Interviewer: Here is the target, a GTP-binding protein from the archaeal group Methanomassiliicoccales, possibly one domain of it: MEKKKIIRKICLLGDGGVGKTSLISRYVLNSYSDEYIRSIGTRVSKKVIEYDDCELTLMIWDVLGQKSQKTLHAAYYRGANGVLLVCDNAREETLLHLPMWKQDLMEVTGSIPLIAIINKADLGSALSKDALAQVCSALGKSPMYTSAKSGEGVQEAFETLGSEIIEVSK
Interviewer: And here is the starting binder, a nanobody: EVQLQASGGGLVQPGGSLRLSCAASGIILSDFAVSWYRQAPGKQREVVATITPTDVTAYQDSVEGRFTISRDMAKNTVYLQMNSLKPEDTAVYFCNARRRVGKILDYWGQGTQVTVSS

Computed backbone of the complex, before any changes:
């Protein structure tokens, strides 16, 4: 009996320079594909995750050439089944902006699985306890730490999001 | 030893309500996706409602608006509030706790019978 094959869209969100593209490149290393949606400045990568009962293909959307924080095209969000919110361990403002990214997404998608990521974990932290507590409260769960450089937490972050997507898509 | 204890089933008239409970020991349910499944006689087991570790919920179309899944972290328990019950809701209800990241963990409780009959 063939496993159920599931295709789902996820978006990476967060300020420019937090390492969204590097996270994707690190994660899709052996399954790299490079599709481009020019009208909205988006690259789409693909990764297959094998679970016991299904095969999940993540279609991973990344915005190219993003500056700091700005409104993204609605087509970027539309149809997303999950999201990674990414901030930079070395820049506190990127952490503080995550609730606004969540709000922008939720206005288009409604409530979908969300994992918050503190990337560049290989660098010394510039995140204050107060900012972490504020954002954890606003997001409802603690962020995961990742480093696209070392690979720390990268596979776990994408697989955790994939697991939540599968569980709500039954 | 991991145990999921499902309870709260019973006999109820159409239009009535029941609240199912899934209490856990040996694991922390807030780290798991918790689902209620049901199986009617002669039918396949089907998922009814799910709550994820980040509190995202999903419902089978036939129960949406009538059933609510929720979590009580202090009691390590997940509930299924079932309102406006119909005869087609008659089934054995099972809770499941699943975590797919790292070591795959998949735990099932014993069933609790729900019967909706006039």
């Amino acid at each position: 009996m063939e496993k159920k094959k599931i295709i789902r869209k996820i978006c990476l969100l967060g300020d420019g320079g937090v390492g969204k593209t590097s996270l994707i490149s690190r994660y899709v290393l052996n399954s790299y594909s490079d599709e481009y949606i020019r009208s909205i400045g988006t690259r789409v990568s693909k990764k297959v995750i094998e679970y016991d009962d299904c095969e999940l293909t993540l279609m991973i959307w990344d915005v190219l050439g993003q500056k700091s924080q700005k409104t993204l095209h609605a087509a970027y969000y539309r149809g997303a089944n999950g999201v990674l919110l990414v901030c930079d361990n070395a820049r506190e403002e990127t952490l503080l902006h995550l609730p606004m990214w969540k709000q922008d997404l939720m206005e288009v998608t409604g409530s979908i699985p969300l994992i918050a990521i503190i990337n560049k974990a290989d660098l010394g932290s510039a995140l204050s306890k107060d900012a972490l507590a504020q954002v954890c409260s606003a997001l409802g769960k603690s962020p995961m730490y990742t480093s696209a450089k070392s690979g720390e937490g990268v596979q776990e972050a994408f697989e955790t999001l994939g697991s939540e997507i599968i569980e709500v898509s039954k | 030893e991991v145990q999921l204890q499902a309870s709260g089933g019973g006999l109820v008239q159409p239009g009535g309500s029941l609240r199912l409970s899934c209490a856990a020991s040996g694991i922390i349910l807030s780290d798991f996706a918790v689902s209620w499944y049901r199986q009617a006689p002669g039918k396949q087991r089907e998922v009814v409602a799910t709550i994820t570790p980040t509190d995202v919920t999903a419902y089978q179309d036939s129960v949406e608006g009538r059933f609510t899944i929720s979590r009580d972290m202090a009691k390590n328990t997940v509930y299924l509030q079932m309102n406006s019950l119909k005869p087609e809701d008659t089934a054995v209800y099972f809770c499941n706790a699943r975590r797919r990241v790292g070591k795959i963990l998949d735990y099932w409780g014993q069933g609790t019978q729900v019967t909706v009959s006039s």
Interviewer: Where does the nanobody sit?

Designer: Mostly against one helix of the target, rich in acid: Glu156, Glu159, Glu164 and Glu167, with Thr160 and Ser163 among them. Beside it lie an acidic loop with Asp52 and Asp53, the lysines Lys141 and Lys170, and a greasy patch around Pro113 and Val168. The binder reaches these with its three variable loops, CDR1 to CDR3. Its residues are numbered straight along the chain, not by an antibody scheme. Both the structures and the direction of every binding change come from computation; no measurement has confirmed them.

Interviewer: Start with CDR2. What about leucine in place of Thr50?

Designer: Thr50 packs on the target's Glu167. The leucine variant is predicted to bind much more weakly, so the parent stays as it is. The model no longer places the binder securely, so no new contacts can be read. A likely reason is that leucine gives up threonine's compact mix of a methyl and a hydroxyl group.

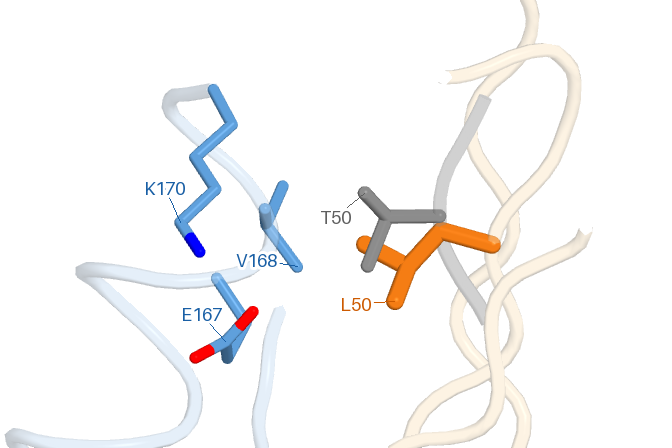
Close-up of leucine in place of Thr50, with the old side chain gray, the new one orange, and the target's Glu167, Val168 and Lys170 blue. Dashes in these pictures mark polar contacts in a single prediction; only those that persist from model to model count as bonds in the text.

Interviewer: Next, aspartate in place of Thr54, also in CDR2.

Designer: Thr54 packs on Lys141 and Glu164 of the target and hydrogen-bonds to Glu164. With aspartate there, predicted affinity is far lower, and the parent is unchanged. Again the modelled complex is too uncertain to show what the new side chain touches. Aspartate could suit Lys141, but it probably repels Glu164, which is also negative.

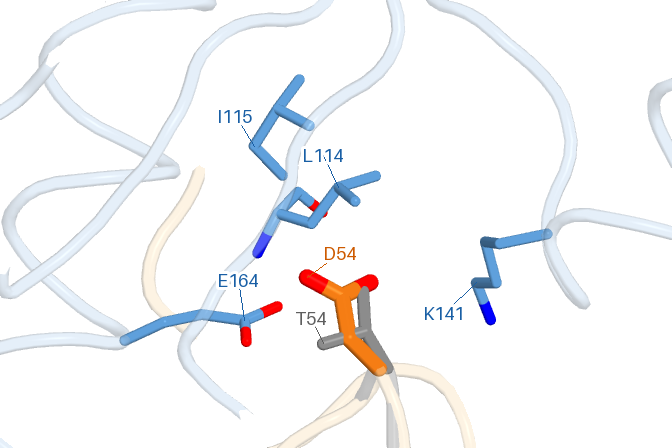
Close-up of aspartate in place of Thr54, laid onto the parent's pose, with the target's Leu114, Ile115, Lys141 and Glu164.

Interviewer: Now a double edit in CDR3: serine in place of Arg98 and phenylalanine in place of Arg100.

Designer: Arg98 sits near the target's Lys170, a pairing of like charges. Arg100 packs on Tyr51 and Ser163 and forms salt bridges with Asp53 and Glu167. This variant is expected to be a far weaker binder, and the parent holds. No dependable placement emerges for either new residue. Together the edits remove two positive charges facing an acidic surface, which may be the cause, but this variant can't divide the blame.

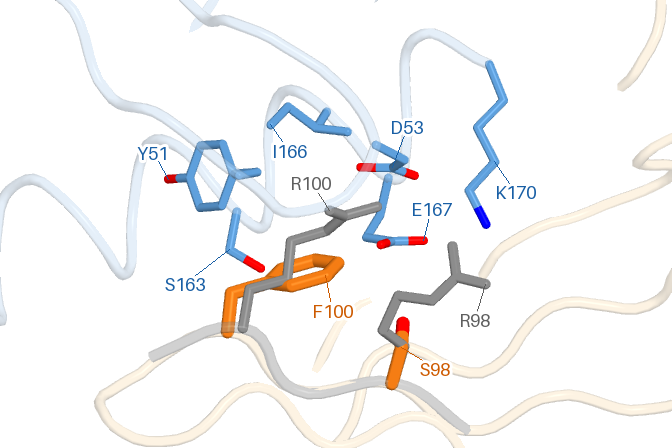
Close-up of serine in place of Arg98 and phenylalanine in place of Arg100, laid onto the parent's pose, with the target's Tyr51, Asp53, Ser163, Ile166, Glu167 and Lys170.

Interviewer: What if only Arg98 changes, to histidine?

Designer: The old residue is the same arginine, close to Lys170 with no favorable contact of its own. Even so, the histidine variant is predicted to bind more weakly, though the drop is smaller than for the double edit. The parent stays. The model gives no reliable contacts for His98. Histidine is mostly uncharged at neutral pH, so losing positive charge near Asp52, Asp53 and Glu167 may matter more than relieving Lys170.

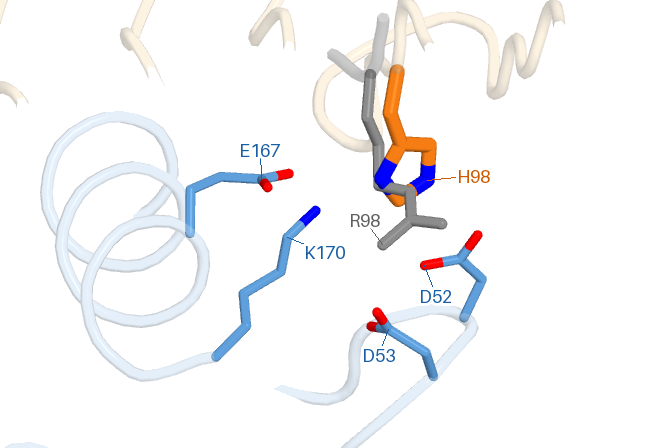
Close-up of histidine in place of Arg98, with the target's Asp52, Asp53, Glu167 and Lys170.

Interviewer: Back to CDR2, with threonine in place of Pro53.

Designer: Pro53 packs on the target's Glu164. Predicted affinity is about the same after the edit, so it is not carried forward. Thr53 hydrogen-bonds to Glu164 through both its side chain and its backbone. Meanwhile Thr54 stops packing on Glu164, and Val56 stops packing on Val168. The gains and losses plausibly cancel.

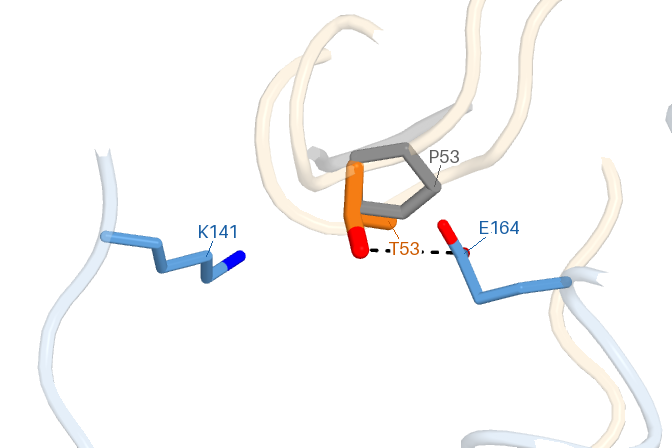
Close-up of threonine in place of Pro53, with the target's Lys141 and Glu164.

Interviewer: Another pair: lysine in place of Ala33 in CDR1, and asparagine in place of Thr52 in CDR2.

Designer: Ala33 packs on Glu167, while Thr52 packs on Glu164 and hydrogen-bonds to it. The double variant is expected to be a much weaker binder, and the parent remains. The predicted pose is too unsettled to reveal contacts for either residue. Lysine is far bulkier than alanine and asparagine lacks threonine's methyl, so either could do harm; nothing here separates them.

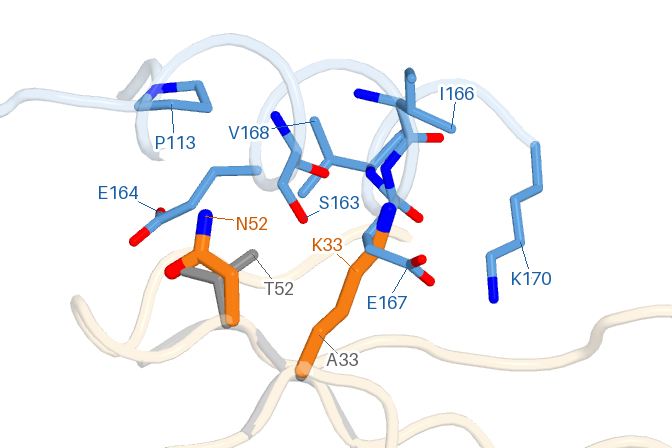
Close-up of lysine in place of Ala33 and asparagine in place of Thr52, laid onto the parent's pose, with the target's Pro113, Ser163, Glu164, Ile166, Glu167, Val168 and Lys170.

Interviewer: What about aspartate in place of Ser30, in CDR1?

Designer: Ser30 is at the edge of the interface, with only a marginal touch on the target's Lys141. The prediction sees essentially no change in binding, and the parent keeps its serine. Asp30 makes the same marginal touch. Its charge is opposite to the lysine's, but it apparently doesn't come close enough to form a salt bridge.

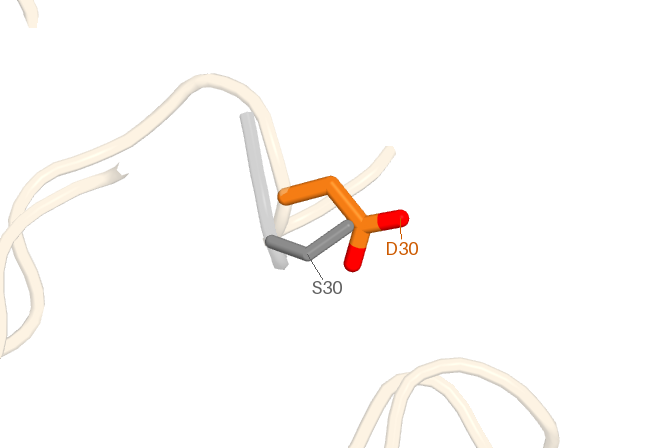
Close-up of aspartate in place of Ser30, where no target residue is close enough to be drawn.

Interviewer: Thr54 again, this time with tyrosine in its place.

Designer: The threonine packs on Lys141 and Glu164 and hydrogen-bonds to Glu164. The tyrosine variant is predicted to bind more tightly, and it becomes the new parent. Tyr54 packs on Ile115, Lys141, Thr160 and Glu164, and its backbone hydrogen-bonds to Glu164. In CDR3, Arg98 gains a salt bridge with Asp53 and Arg100 one with Asp52. On the debit side, Pro53 loses its packing on Glu164 and Val101 its packing on Thr160. The likely benefit is size: a large aromatic ring covers more of this mixed greasy and polar surface.

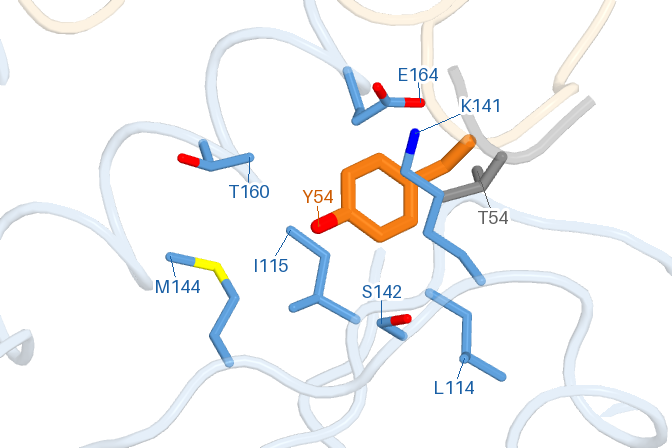
Close-up of tyrosine in place of Thr54, with the target's Leu114, Ile115, Lys141, Ser142, Met144, Thr160 and Glu164.

Interviewer: On that new parent, try asparagine in place of Thr52, without the Ala33 edit.

Designer: Thr52 still packs on Glu164 and hydrogen-bonds to it. Predicted affinity is far lower, so the parent keeps threonine. No trustworthy pose comes out for Asn52. The asparagine edit is therefore damaging by itself, at least on this parent, while the lysine at position 33 remains unjudged. Asparagine is polar and similar in size to threonine, so the loss of the methyl group is a reasonable suspect.

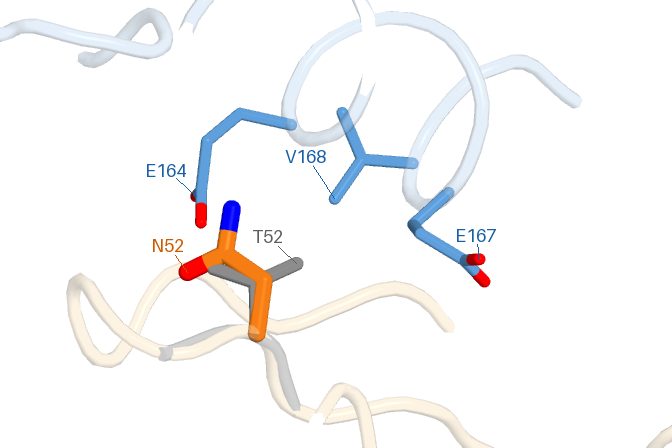
Close-up of asparagine in place of Thr52, laid onto the parent's pose, with the target's Glu164, Glu167 and Val168.

Interviewer: Over to CDR3, with tyrosine in place of Val101.

Designer: Val101 packs on Glu159 of the target's helix. Here the variant is predicted to bind more weakly, and valine stays in the parent. Tyr101 only grazes Glu159, Thr160 and Ser163. Arg100 picks up packing on Ile166, but the salt bridges from Arg98 to Asp53 and from Arg100 to Asp52 disappear. The bulky ring may disturb the loop enough to cost those charged pairs.

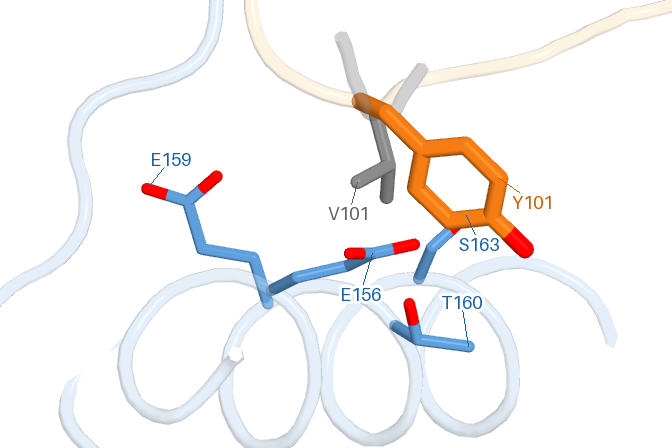
Close-up of tyrosine in place of Val101, with the target's Glu156, Glu159, Thr160 and Ser163.

Interviewer: Also in CDR3: asparagine in place of Ile104.

Designer: Ile104 packs on the target's Asp52, a greasy side chain against a charged one. With asparagine, predicted affinity is higher, and the edit joins Tyr54 in the parent. Asn104 keeps the packing and adds a hydrogen bond to Asp52, while Arg98 gains a salt bridge with the same aspartate. A polar side chain is probably a better match for an acid than isoleucine is.

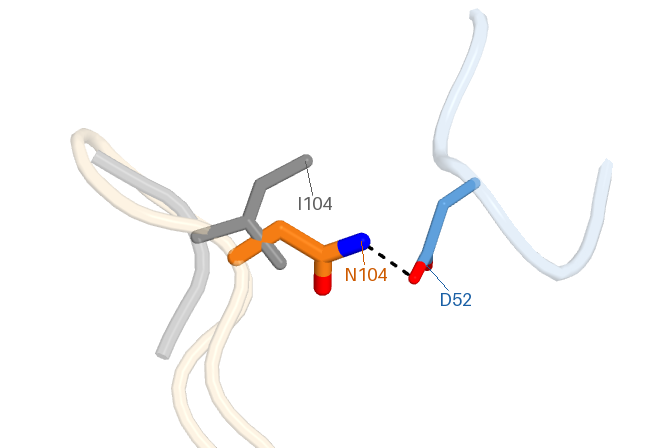
Close-up of asparagine in place of Ile104, with the target's Asp52.

Interviewer: Position 52 once more, now with aspartate in place of Thr52.

Designer: The threonine's contacts are as before, packing and a hydrogen bond, both with Glu164. The aspartate variant is expected to be a far weaker binder, leaving the parent alone. The model can't settle on how it would bind. Negative charge facing Glu164 probably hurts, but neutral asparagine fails here too, so repulsion can't be the whole story; both edits also lose threonine's methyl.

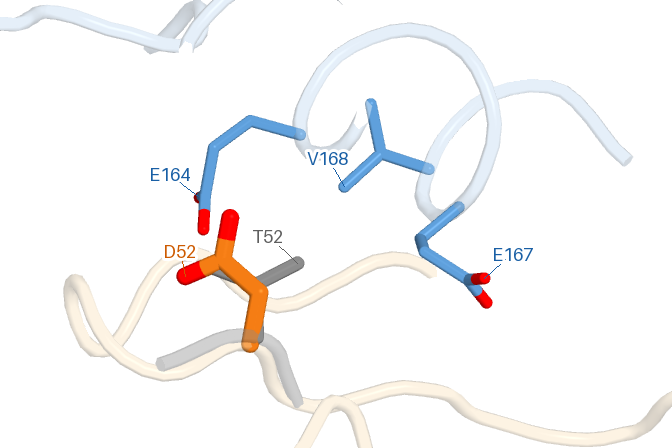
Close-up of aspartate in place of Thr52, laid onto the parent's pose, with the target's Glu164, Glu167 and Val168.

Interviewer: Further along CDR2, alanine in place of Val56.

Designer: Val56 packs on Pro113 and Val168 of the target. Trimmed to alanine, the design is predicted to bind more tightly, and the edit is carried forward. Ala56 keeps Pro113 but gives up Val168, while Tyr54 gains packing on Met144. The smaller side chain may give the nearby tyrosine room to settle, though that is only an inference.

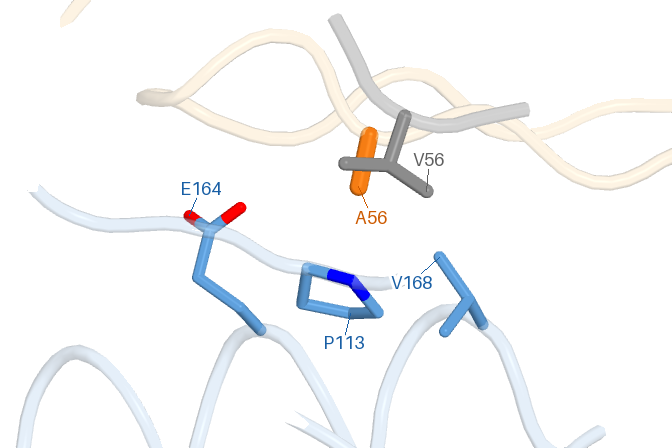
Close-up of alanine in place of Val56, with the target's Pro113, Glu164 and Val168.

Interviewer: And asparagine in place of Thr50?

Designer: Thr50 still packs on Glu167. Predicted affinity drops sharply, and the parent keeps its threonine. The new side chain has no well-defined position in the model. Greasy leucine and polar asparagine both fail here, so polarity alone doesn't explain it. What both lack is threonine's pairing of methyl and hydroxyl.

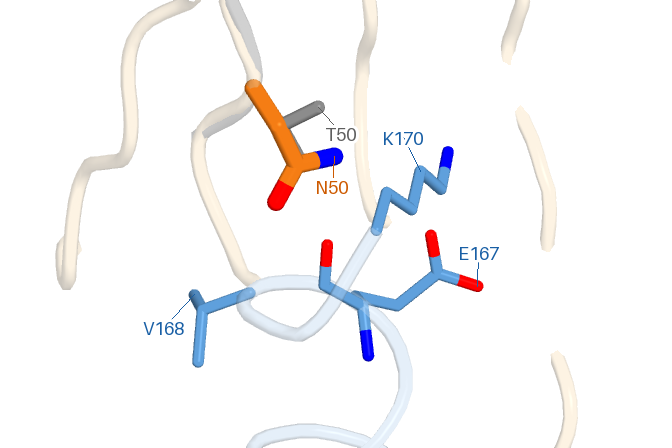
Close-up of asparagine in place of Thr50, laid onto the parent's pose, with the target's Glu167, Val168 and Lys170.

Interviewer: Now two edits together: aspartate in place of Ser30 and alanine in place of Pro53.

Designer: In this parent Ser30 has no steady contact with the target, and Pro53 only brushes Glu164. The double variant is predicted to bind more tightly and becomes the parent. Asp30 now forms a salt bridge with Lys141, and the backbone of Ala53 hydrogen-bonds to Lys141 and Glu164. Opposite charges suit the first contact, and alanine restricts the backbone less than proline does. The share due to each is unknown: aspartate at position 30 made no difference on the original parent, but that parent lacked the later edits.

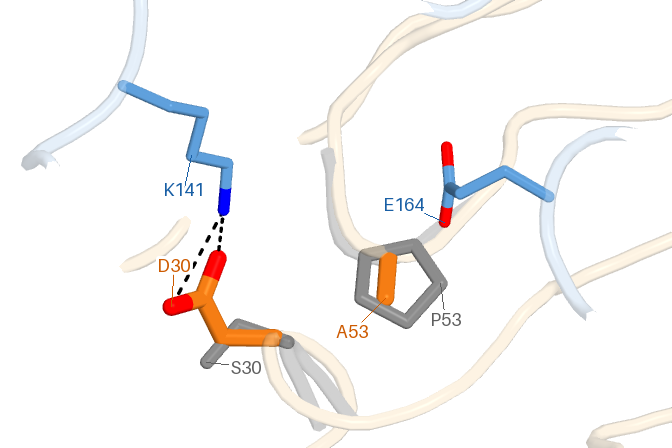
Close-up of aspartate in place of Ser30 and alanine in place of Pro53, with the target's Lys141 and Glu164.

Interviewer: Where does that leave the design?

Designer: This last parent is the best overall, and it is predicted to bind much more tightly than the start. It carries Asp30, Ala53, Tyr54, Ala56 and Asn104: EVQLQASGGGLVQPGGSLRLSCAASGIILDDFAVSWYRQAPGKQREVVATITAYDATAYQDSVEGRFTISRDMAKNTVYLQMNSLKPEDTAVYFCNARRRVGKNLDYWGQGTQVTVSS

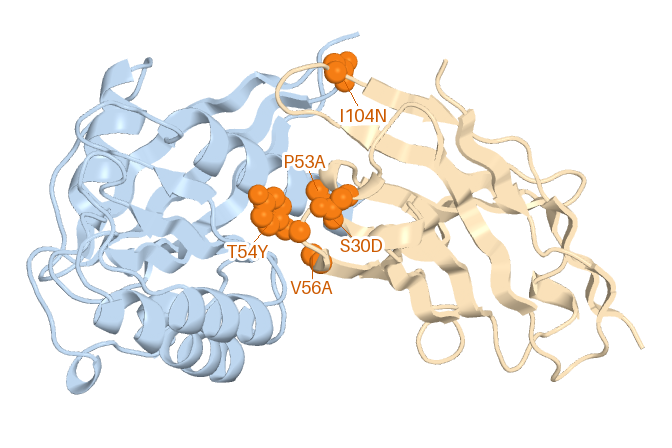
The whole final complex, with the target pale blue, the binder pale orange, and the side chains that differ from the start shown as orange spheres.

Interviewer: So what does this target want from a binder?

Designer: The predictions favor matching its charges while keeping the close-fitting positions compact. In CDR2, they favor threonine at 50 and 52, against Glu167 and Glu164; every replacement tried there is predicted to be costly, whether greasy, polar or acidic. Position 54 wants a large aromatic that can spread over Ile115, Lys141, Met144, Thr160 and Glu164, and not an acid. Next to it, small alanine at 56 does better than valine.

In CDR3, the predictions favor keeping arginine at 98, near Asp53 and Glu167. Arg100 looks valuable for its salt bridges with Asp53 and Glu167, but it was only changed together with Arg98, so its own weight is unproven. Valine at 101 is preferred to bulky tyrosine, and asparagine at 104 suits Asp52 better than isoleucine.

Around Lys141, aspartate at 30 with alanine at 53 is favored as a pair. Threonine at 53 made little difference on the original parent. Ala33 is best left small for now, since lysine was tried only alongside a damaging edit.

The things to avoid are acids facing Glu164, bulk at 101, and loss of positive charge near the acidic loop and helix.